# Recognition of an ImmA/IrrE family metallo-endopeptidase by a minibinder

A protein surface that mixes exposed β-strand backbone, nonpolar side chains and charged groups sets a partner several tasks at once: satisfying hydrogen bonds, covering hydrophobic area and accommodating charge. The site considered here, on an ImmA/IrrE family metallo-endopeptidase from a Clostridiaceae bacterium, is such a surface. Nothing has been tested at the bench; all structures and effects on binding are computed.

Target: MYERLLSEAEDNDLEVICQPLKGKIKGLYCDKVIVINSNLPTTAEKTCVLAEELGHYYTSCGNIIDTTDTSNRKQEVKARRWAAKRLVPLKSIISAFKASCRNMCEVAEYIGVTEEFLRQAFETYSHIYGIFKEYGRYVIYFDPPGVFEWRENG

Starting binder: MSFKKKMTMREYAYAFHEIVQELRKNHPDMSKKEIMKEVKKQMKEANPYYELKFSLWEDDKDDQ

A model of the two together, with the target as the first chain:
């Protein structure tokens, strides 16, 4: 997953730099450069940060002149929504169910994201779809998080 | 819930959600395992035409 995101960044002429960042900053995006904090302890954390910064690249609406907190929040929501769909597609949630994952920690490990990112992705999906989303013979619930399989008794 | 006919997938999904929410509200001490067992029981009684296989990934109160 992380390597695919790096290749995607390069295909868009984005430079990805790993270096220390201050003030608990995990990553930055500016002028076709993505910076990932080299102090992030896991590949899953780096993957989540890279996906969010790519989200900023893809969801930018041109130059942003408005520096208000509201405008910045809308951009962050758009980028997070993109990253959630990219790292936690509905198909991957079904795969985690089929793998017999028992809790959000195991689901996050199975998918290759942080548990915090996974919970944010479910919250994002609840705003998009509501209580649940049908996916073939499966139903994905967003709060509480879960899946059931629709099967007819013989 | 007292359906006498075969439910649609959406009707089943809403019924499932309502049972889980009612259990969480009225029985806050139930573990995830107990909730799953009771949901299976109630869904089978309400709609015996479908086999229920599911996972709930919320945190278990006994594990916290």
């Amino acid at each position: 997953m992380y390597e695919r995101l790096l290749s995607e960044a390069e295909d868009n002429d984005l430079e990805v730099i790993c270096q220390p960042l201050k003030g608990k900053i995990k990553g930055l995006y500016c002028d076709k450069v993505i910076v990932i904090n080299s102090n992030l302890p896991t590949t899953a954390e780096k993957t989540c940060v890279l996906a969010e910064e790519l989200g900023h690249y893809y969801t930018s609406c041109g130059n942003i002149i408005d520096t208000t907190d509201t405008s910045n929040r809308k951009q962050e929501v758009k980028a997070r929504r993109w990253a959630a769909k990219r790292l936690v597609p509905l198909k991957s949630i079904i795969s985690a169910f089929k793998a017999s994952c028992r809790n959000m920690c195991e689901v996050a490990e199975y998918i290759g994201v942080t548990e915090e990112f996974l919970r944010q992705a479910f919250e994002t999906y609840s705003h998009i779809y509501g209580i649940f989303k049908e996916y073939g013979r499966y139903v994905i619930y967003f709060d509480p998080p879960g899946v059931f399989e629709w099967r007819e008794n013989g | 819930m007292s359906f006498k006919k075969k439910m649609t997938m959406r009707e089943y999904a809403y019924a499932f959600h309502e049972i889980v929410q009612e259990l969480r509200k009225n029985h806050p001490d139930m573990s995830k395992k107990e909730i799953m067992k009771e949901v299976k029981k109630q869904m089978k009684e309400a709609n015996p035409y479908y086999e229920l296989k599911f996972s709930l990934w919320e945190d278990d109160k006994d594990d916290q």

The binder has 64 residues and meets the site mainly with its first helix, a strand and the loop that follows. Residues numbered up to 64 below are the binder's, and all higher numbers are the target's. Each candidate carries two mutations and is compared with the parent, the best design so far.

1. Y49→F with L56→G is predicted to impair binding. In the parent, Y49 makes a main-chain hydrogen bond to target N153, and L56 only grazes the target around P145. The candidate has no reliable bound structure. Phenylalanine could make the same bond, so suspicion falls on glycine, which may loosen the strand.

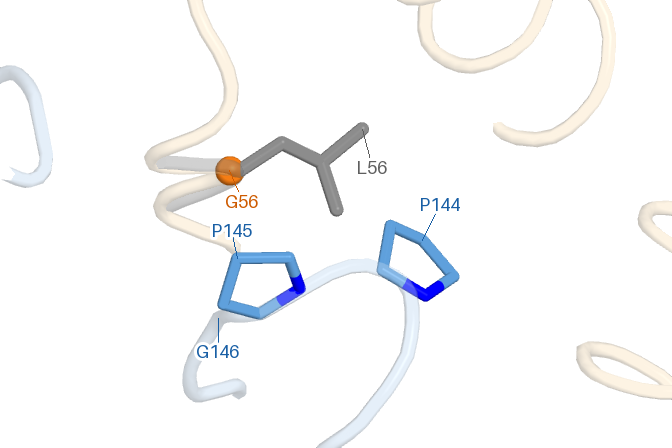
L56→G beside target P144, P145 and G146, with the old side chain gray, the new one orange and target residues blue, as in every close-up. The close-ups each come from a single predicted structure, whose polar contacts are dashed; the text counts only contacts that most of the models share.

2. H17→K with W57→I is predicted to be very harmful. H17 normally rests on target I131 and Y141, while W57 fills a pocket lined by I93, A96, F97, M104, V107 and F122. No dependable complex emerges. Isoleucine is probably too small to replace the indole ring, although the lysine may contribute.

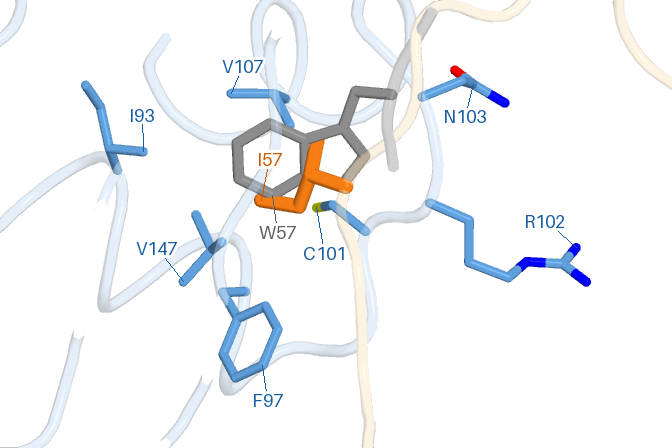
W57→I with target I93, F97, V107 and V147.

3. M9→I with Q21→M is predicted to improve binding greatly, and this candidate becomes the parent. M9 lies against target E134, R137, V139 and W150, whereas I9 settles on the aromatic pair F148 and W150. Q21 hardly reaches P144, but M21 packs against it. Both mutations plausibly match nonpolar surfaces better; their shares cannot be separated.

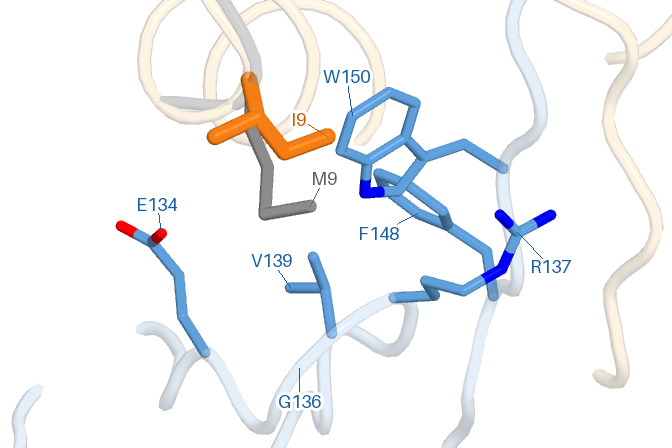
M9→I with target E134, R137, V139, F148 and W150.

4. A large loss of binding is predicted for F54→L with S55→T. The parent's F54 lies on target F148, and S55 touches F97 while pairing its backbone with V147. The candidate's placement is uncertain. Losing an aromatic face and adding a branch next door may together disturb the strand's fit.

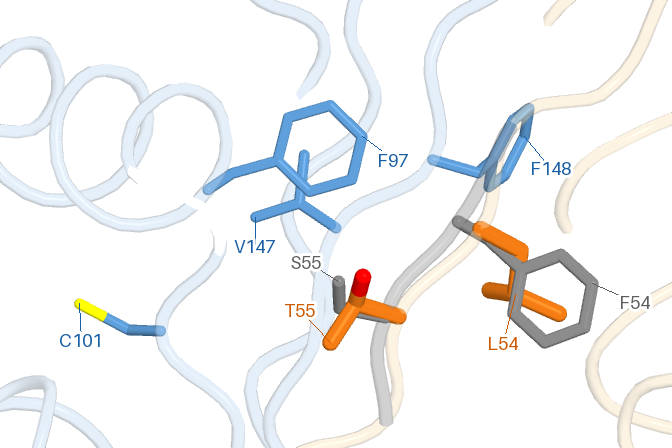
F54→L and S55→T with target F97, V147 and F148.

5. Y50→P with S55→T is predicted to impair binding severely. T55 keeps the serine's contacts, but P50 gives up the tyrosine's packing on target W150 and E152, and several helix contacts rearrange. Proline, which lacks an amide hydrogen and suits strands poorly, is the likelier cause.

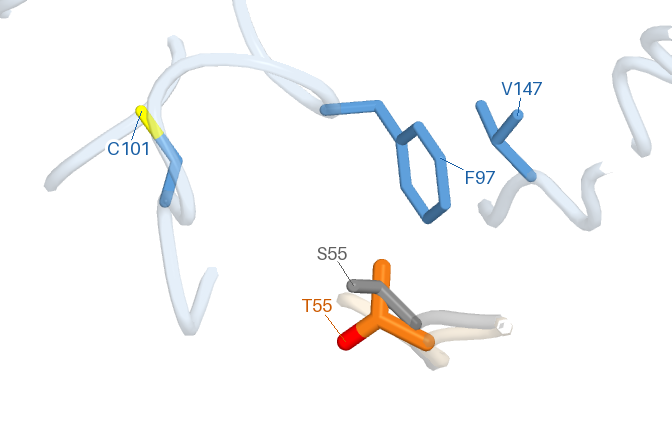
S55→T with target F97, C101 and V147.

6. The pair Y50→W and W57→Y is predicted to be harmful. W50 preserves the contacts with target W150 and E152. Y57 keeps its main-chain bonds to M104 and P145, but no longer reaches I93, A96, F97 or F122 and loses the hydrogen bond to the C101 backbone. A phenol appears to fill this pocket only partly.

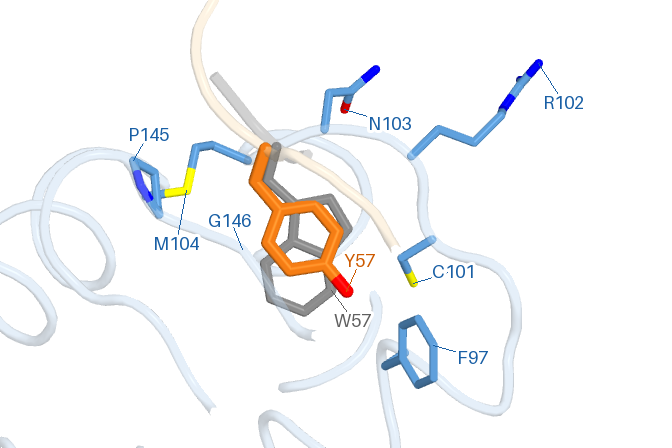
W57→Y with target F97, C101, M104 and P145.

7. R10→S with L56→M is predicted to impair binding. Arginine both lies on target F132 and forms a salt bridge with E134; serine offers only a hydrogen bond to E134. Residue 56 stays peripheral, so the loss of length and charge at position 10 is the more evident explanation.

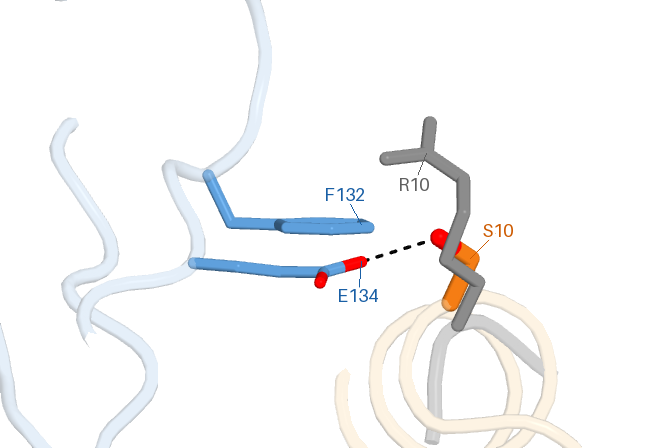
R10→S with target F132 and E134.

8. R24→Y with N47→S is predicted to be helpful, and both mutations pass into a new parent. Neither original residue holds a steady contact, nor does S47. Y24, however, packs on target P144, and H17 gains a hydrogen bond to the D143 backbone. Aromatic rings pair well with proline, which may account for the gain.

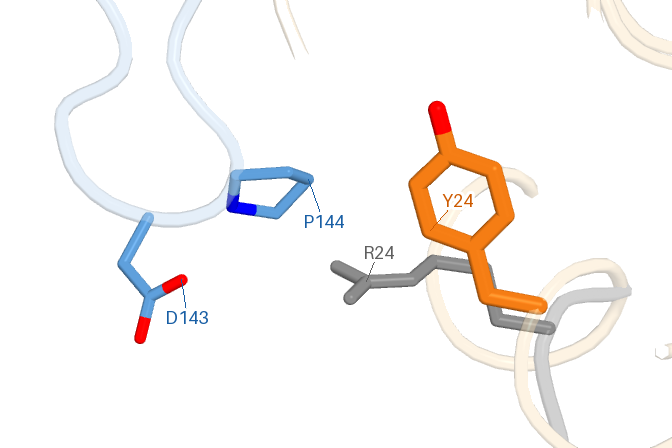
R24→Y with target D143 and P144.

9. Combining F54→I and W57→V is predicted to be very harmful. The rings that cover target F148 and fill the pocket beside F97 both give way to small branched groups, and no convincing bound arrangement remains. Hydrophobicity without the matching size and shape seems insufficient.

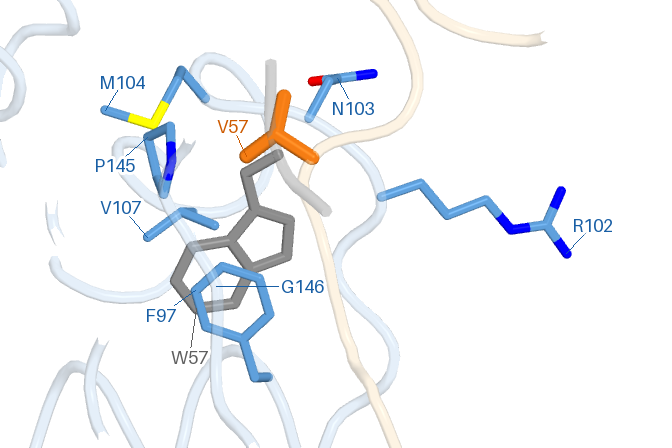
W57→V with target F97, M104, V107 and P145.

10. F3→K with F54→L is predicted to impair binding greatly. Position 3 has no lasting target contact in either form, and L54 still touches target F148. Elsewhere, the H17 bond to D143 and the M21 contact with P144 disappear. The local contacts do not explain so large an effect; either phenylalanine may help support the binder's own fold.

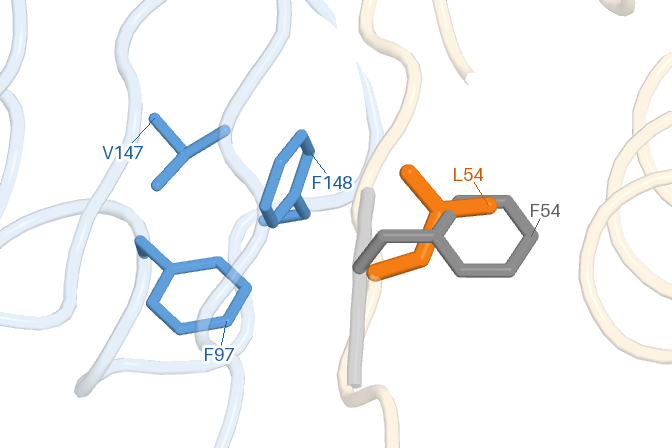
F54→L with target F97, V147 and F148.

11. For Y50→P with E58→Y, the predicted effect is harmful. Y58 gains packing on target P144, which the glutamate only brushes, but Y24 loses its hold there. P50 again abandons W150 and E152. The new ring apparently cannot compensate for a proline in the strand.

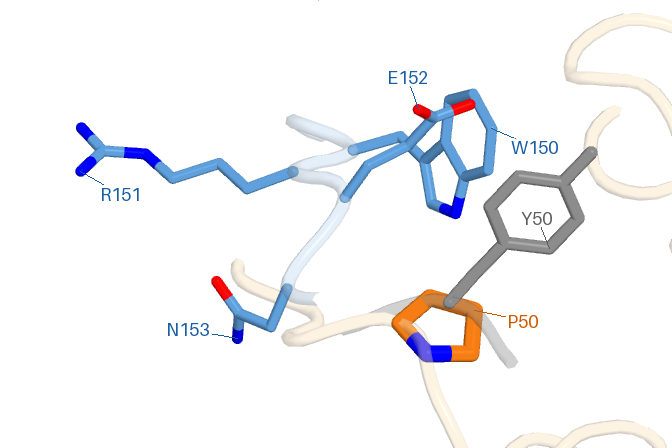
Y50→P with target W150, R151, E152 and N153.

12. F16→R with K32→S is predicted to be strongly harmful. R16 still lies against target Y141 and F148, but puts a charge where a nonpolar ring sits in the parent. S32 loses the lysine's hydrogen bond to the R102 backbone. Either change could be responsible.

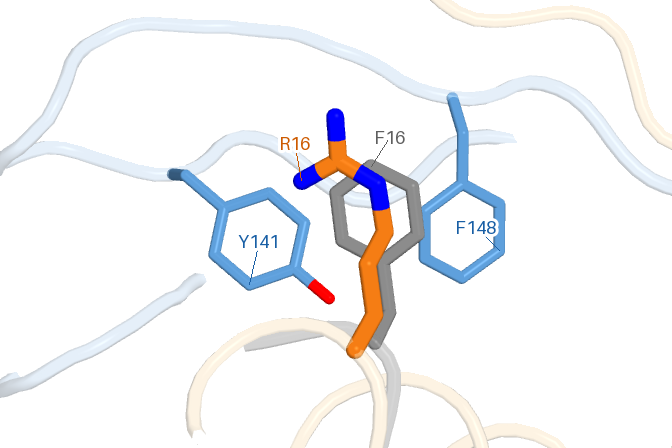
F16→R with target Y141 and F148.

13. K6→E with E51→G is predicted to impair binding sharply. K6 has only a marginal contact with target E152, and E6 has no steady one. G51 retains the main-chain bond to R151 but forfeits the salt bridge to it and the packing on N153. Glycine's flexibility may also weaken the strand.

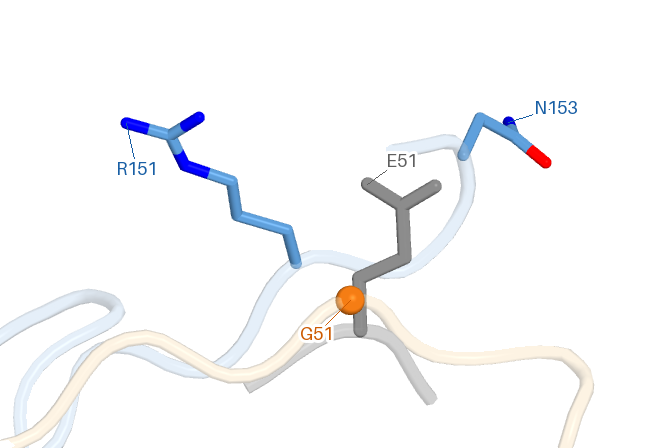
E51→G with target R151 and N153.

14. Together, R10→H and A13→F are predicted to be very harmful. H10 loses both target F132 and the salt bridge to E134. F13 still touches F132 and V139, but lacks the alanine's contact with F148 and its backbone hydrogen bond to Y141. The bulky ring may keep the helix from seating closely.

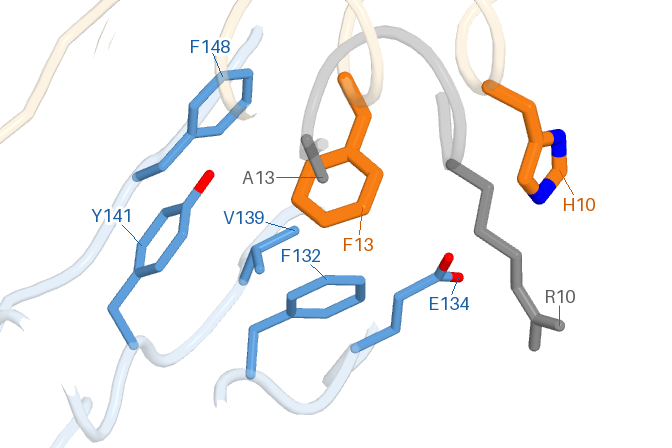
A13→F and R10→H with target F132, E134, V139, Y141 and F148.

15. Y14→W with L52→Y is predicted to impair binding. W14 adds target F132 to the existing I131 contact, and Y52 reaches F148, whereas the leucine merely skims E149. Meanwhile I9 and A13 both lose F148, suggesting that the larger rings displace existing packing.

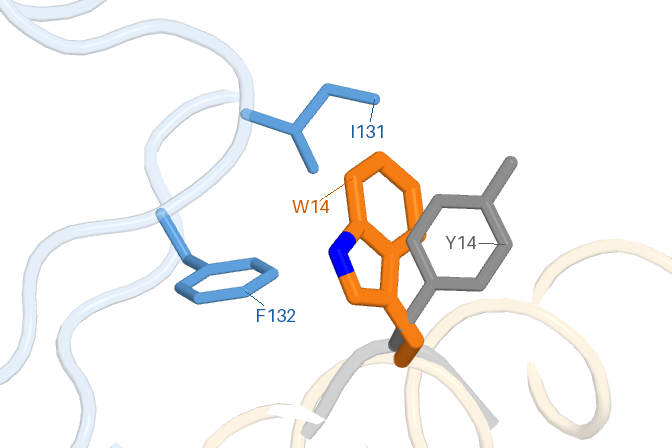
Y14→W with target I131 and F132.

16. Y12→M with A13→I is also predicted to be harmful. M12 keeps target F148 and adds W150; I13 keeps the alanine's contacts and adds packing on E134 and Y141. I9 loses F148 and E51 loses N153. The contacts give no clear cause, though a branched side chain against the sheet may cause crowding.

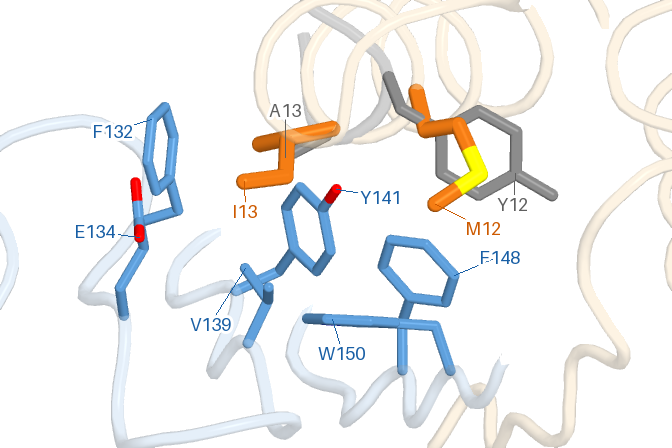
A13→I and Y12→M with target F132, E134, V139, Y141, F148 and W150.

17. H17→Y with Y49→F is predicted to be harmless but no better, so the parent stays. Y17 covers target I131 and Y141 as histidine does, without the bond to D143, and F49 keeps the main-chain bond to N153. This tolerance points again to L56→G in candidate 1, although the parent there differs.

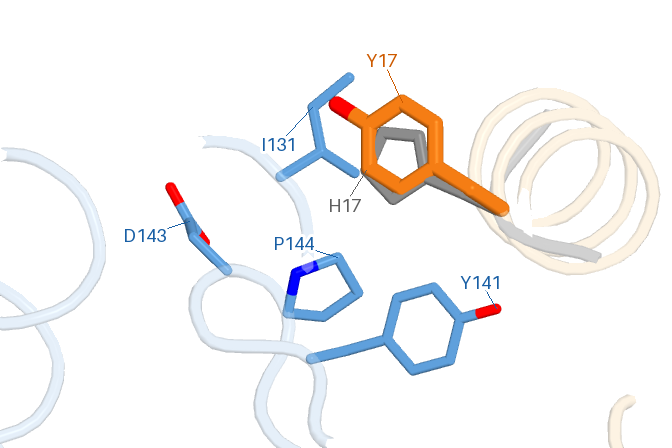
H17→Y with target I131, Y141, D143 and P144.

18. I9→F with W57→E is predicted to impair binding drastically. The parent's I9 sits on target F148 and W150, and W57 occupies its pocket; the candidate finds no trustworthy position. Burying a carboxylate among nonpolar side chains would be costly, so little can be concluded about F9.

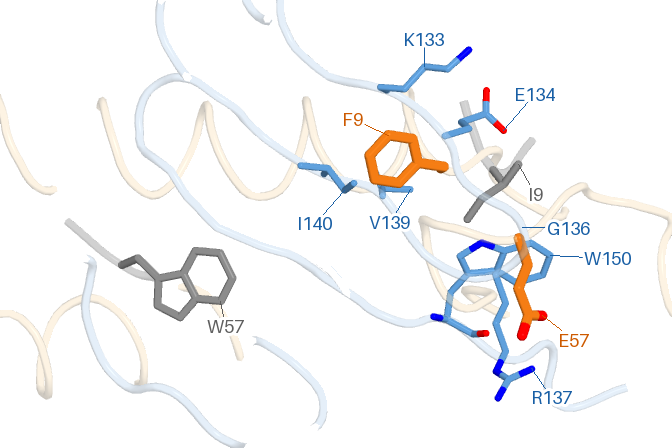
I9→F and W57→E, overlaid on the parent's pose, with target E134, R137, V139 and W150.

19. E51→Q with K53→N is predicted to leave binding about unchanged, and is not carried forward. Both positions keep their main-chain bonds, to target R151 and E149 respectively. Q51 trades the salt bridge with R151 for a hydrogen bond to N153, so charge here seems dispensable.

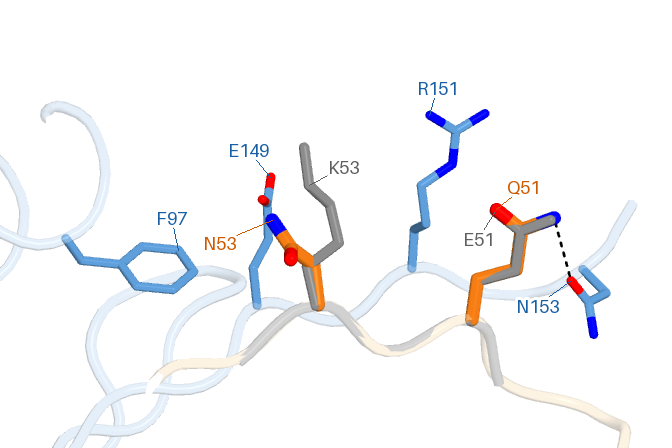
E51→Q and K53→N with target F97, E149, R151 and N153.

The best design is candidate 8, which carries M9→I, Q21→M, R24→Y and N47→S. Its modelled interface is confident, and it is predicted to bind far better than the starting design.

Final binder: MSFKKKMTIREYAYAFHEIVMELYKNHPDMSKKEIMKEVKKQMKEASPYYELKFSLWEDDKDDQ

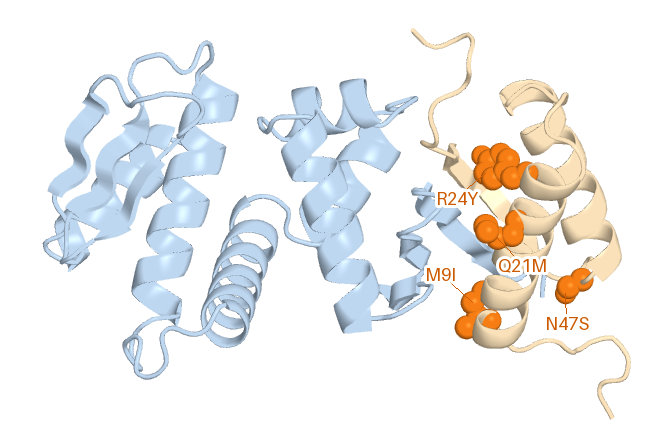
The final complex, with the target pale blue, the binder pale orange and side chains that differ from the start as orange spheres.

The predictions favor a binder that extends the target's sheet and fills the neighboring pocket, though paired mutations make each single preference an inference. Tryptophan at position 57 suits the pocket around target F97, M104 and V107; every candidate with a smaller or charged replacement fares worse. Binder residues 49, 51, 53 and 55 pair their backbones with target N153, R151, E149 and V147. Along this stretch the predictions favor aromatic rings at 50 and 54, accept polar side chains at 51 and 53, and disfavor proline and glycine.

On the helix, they favor isoleucine at 9 against target F148 and W150, arginine at 10 for F132 and E134, a small alanine at 13, phenylalanine at 16, and histidine or tyrosine at 17. Methionine at 21 and tyrosine at 24 cover target P144. Charge on the nonpolar face is best avoided, as is extra bulk where the helix already lies close to the sheet.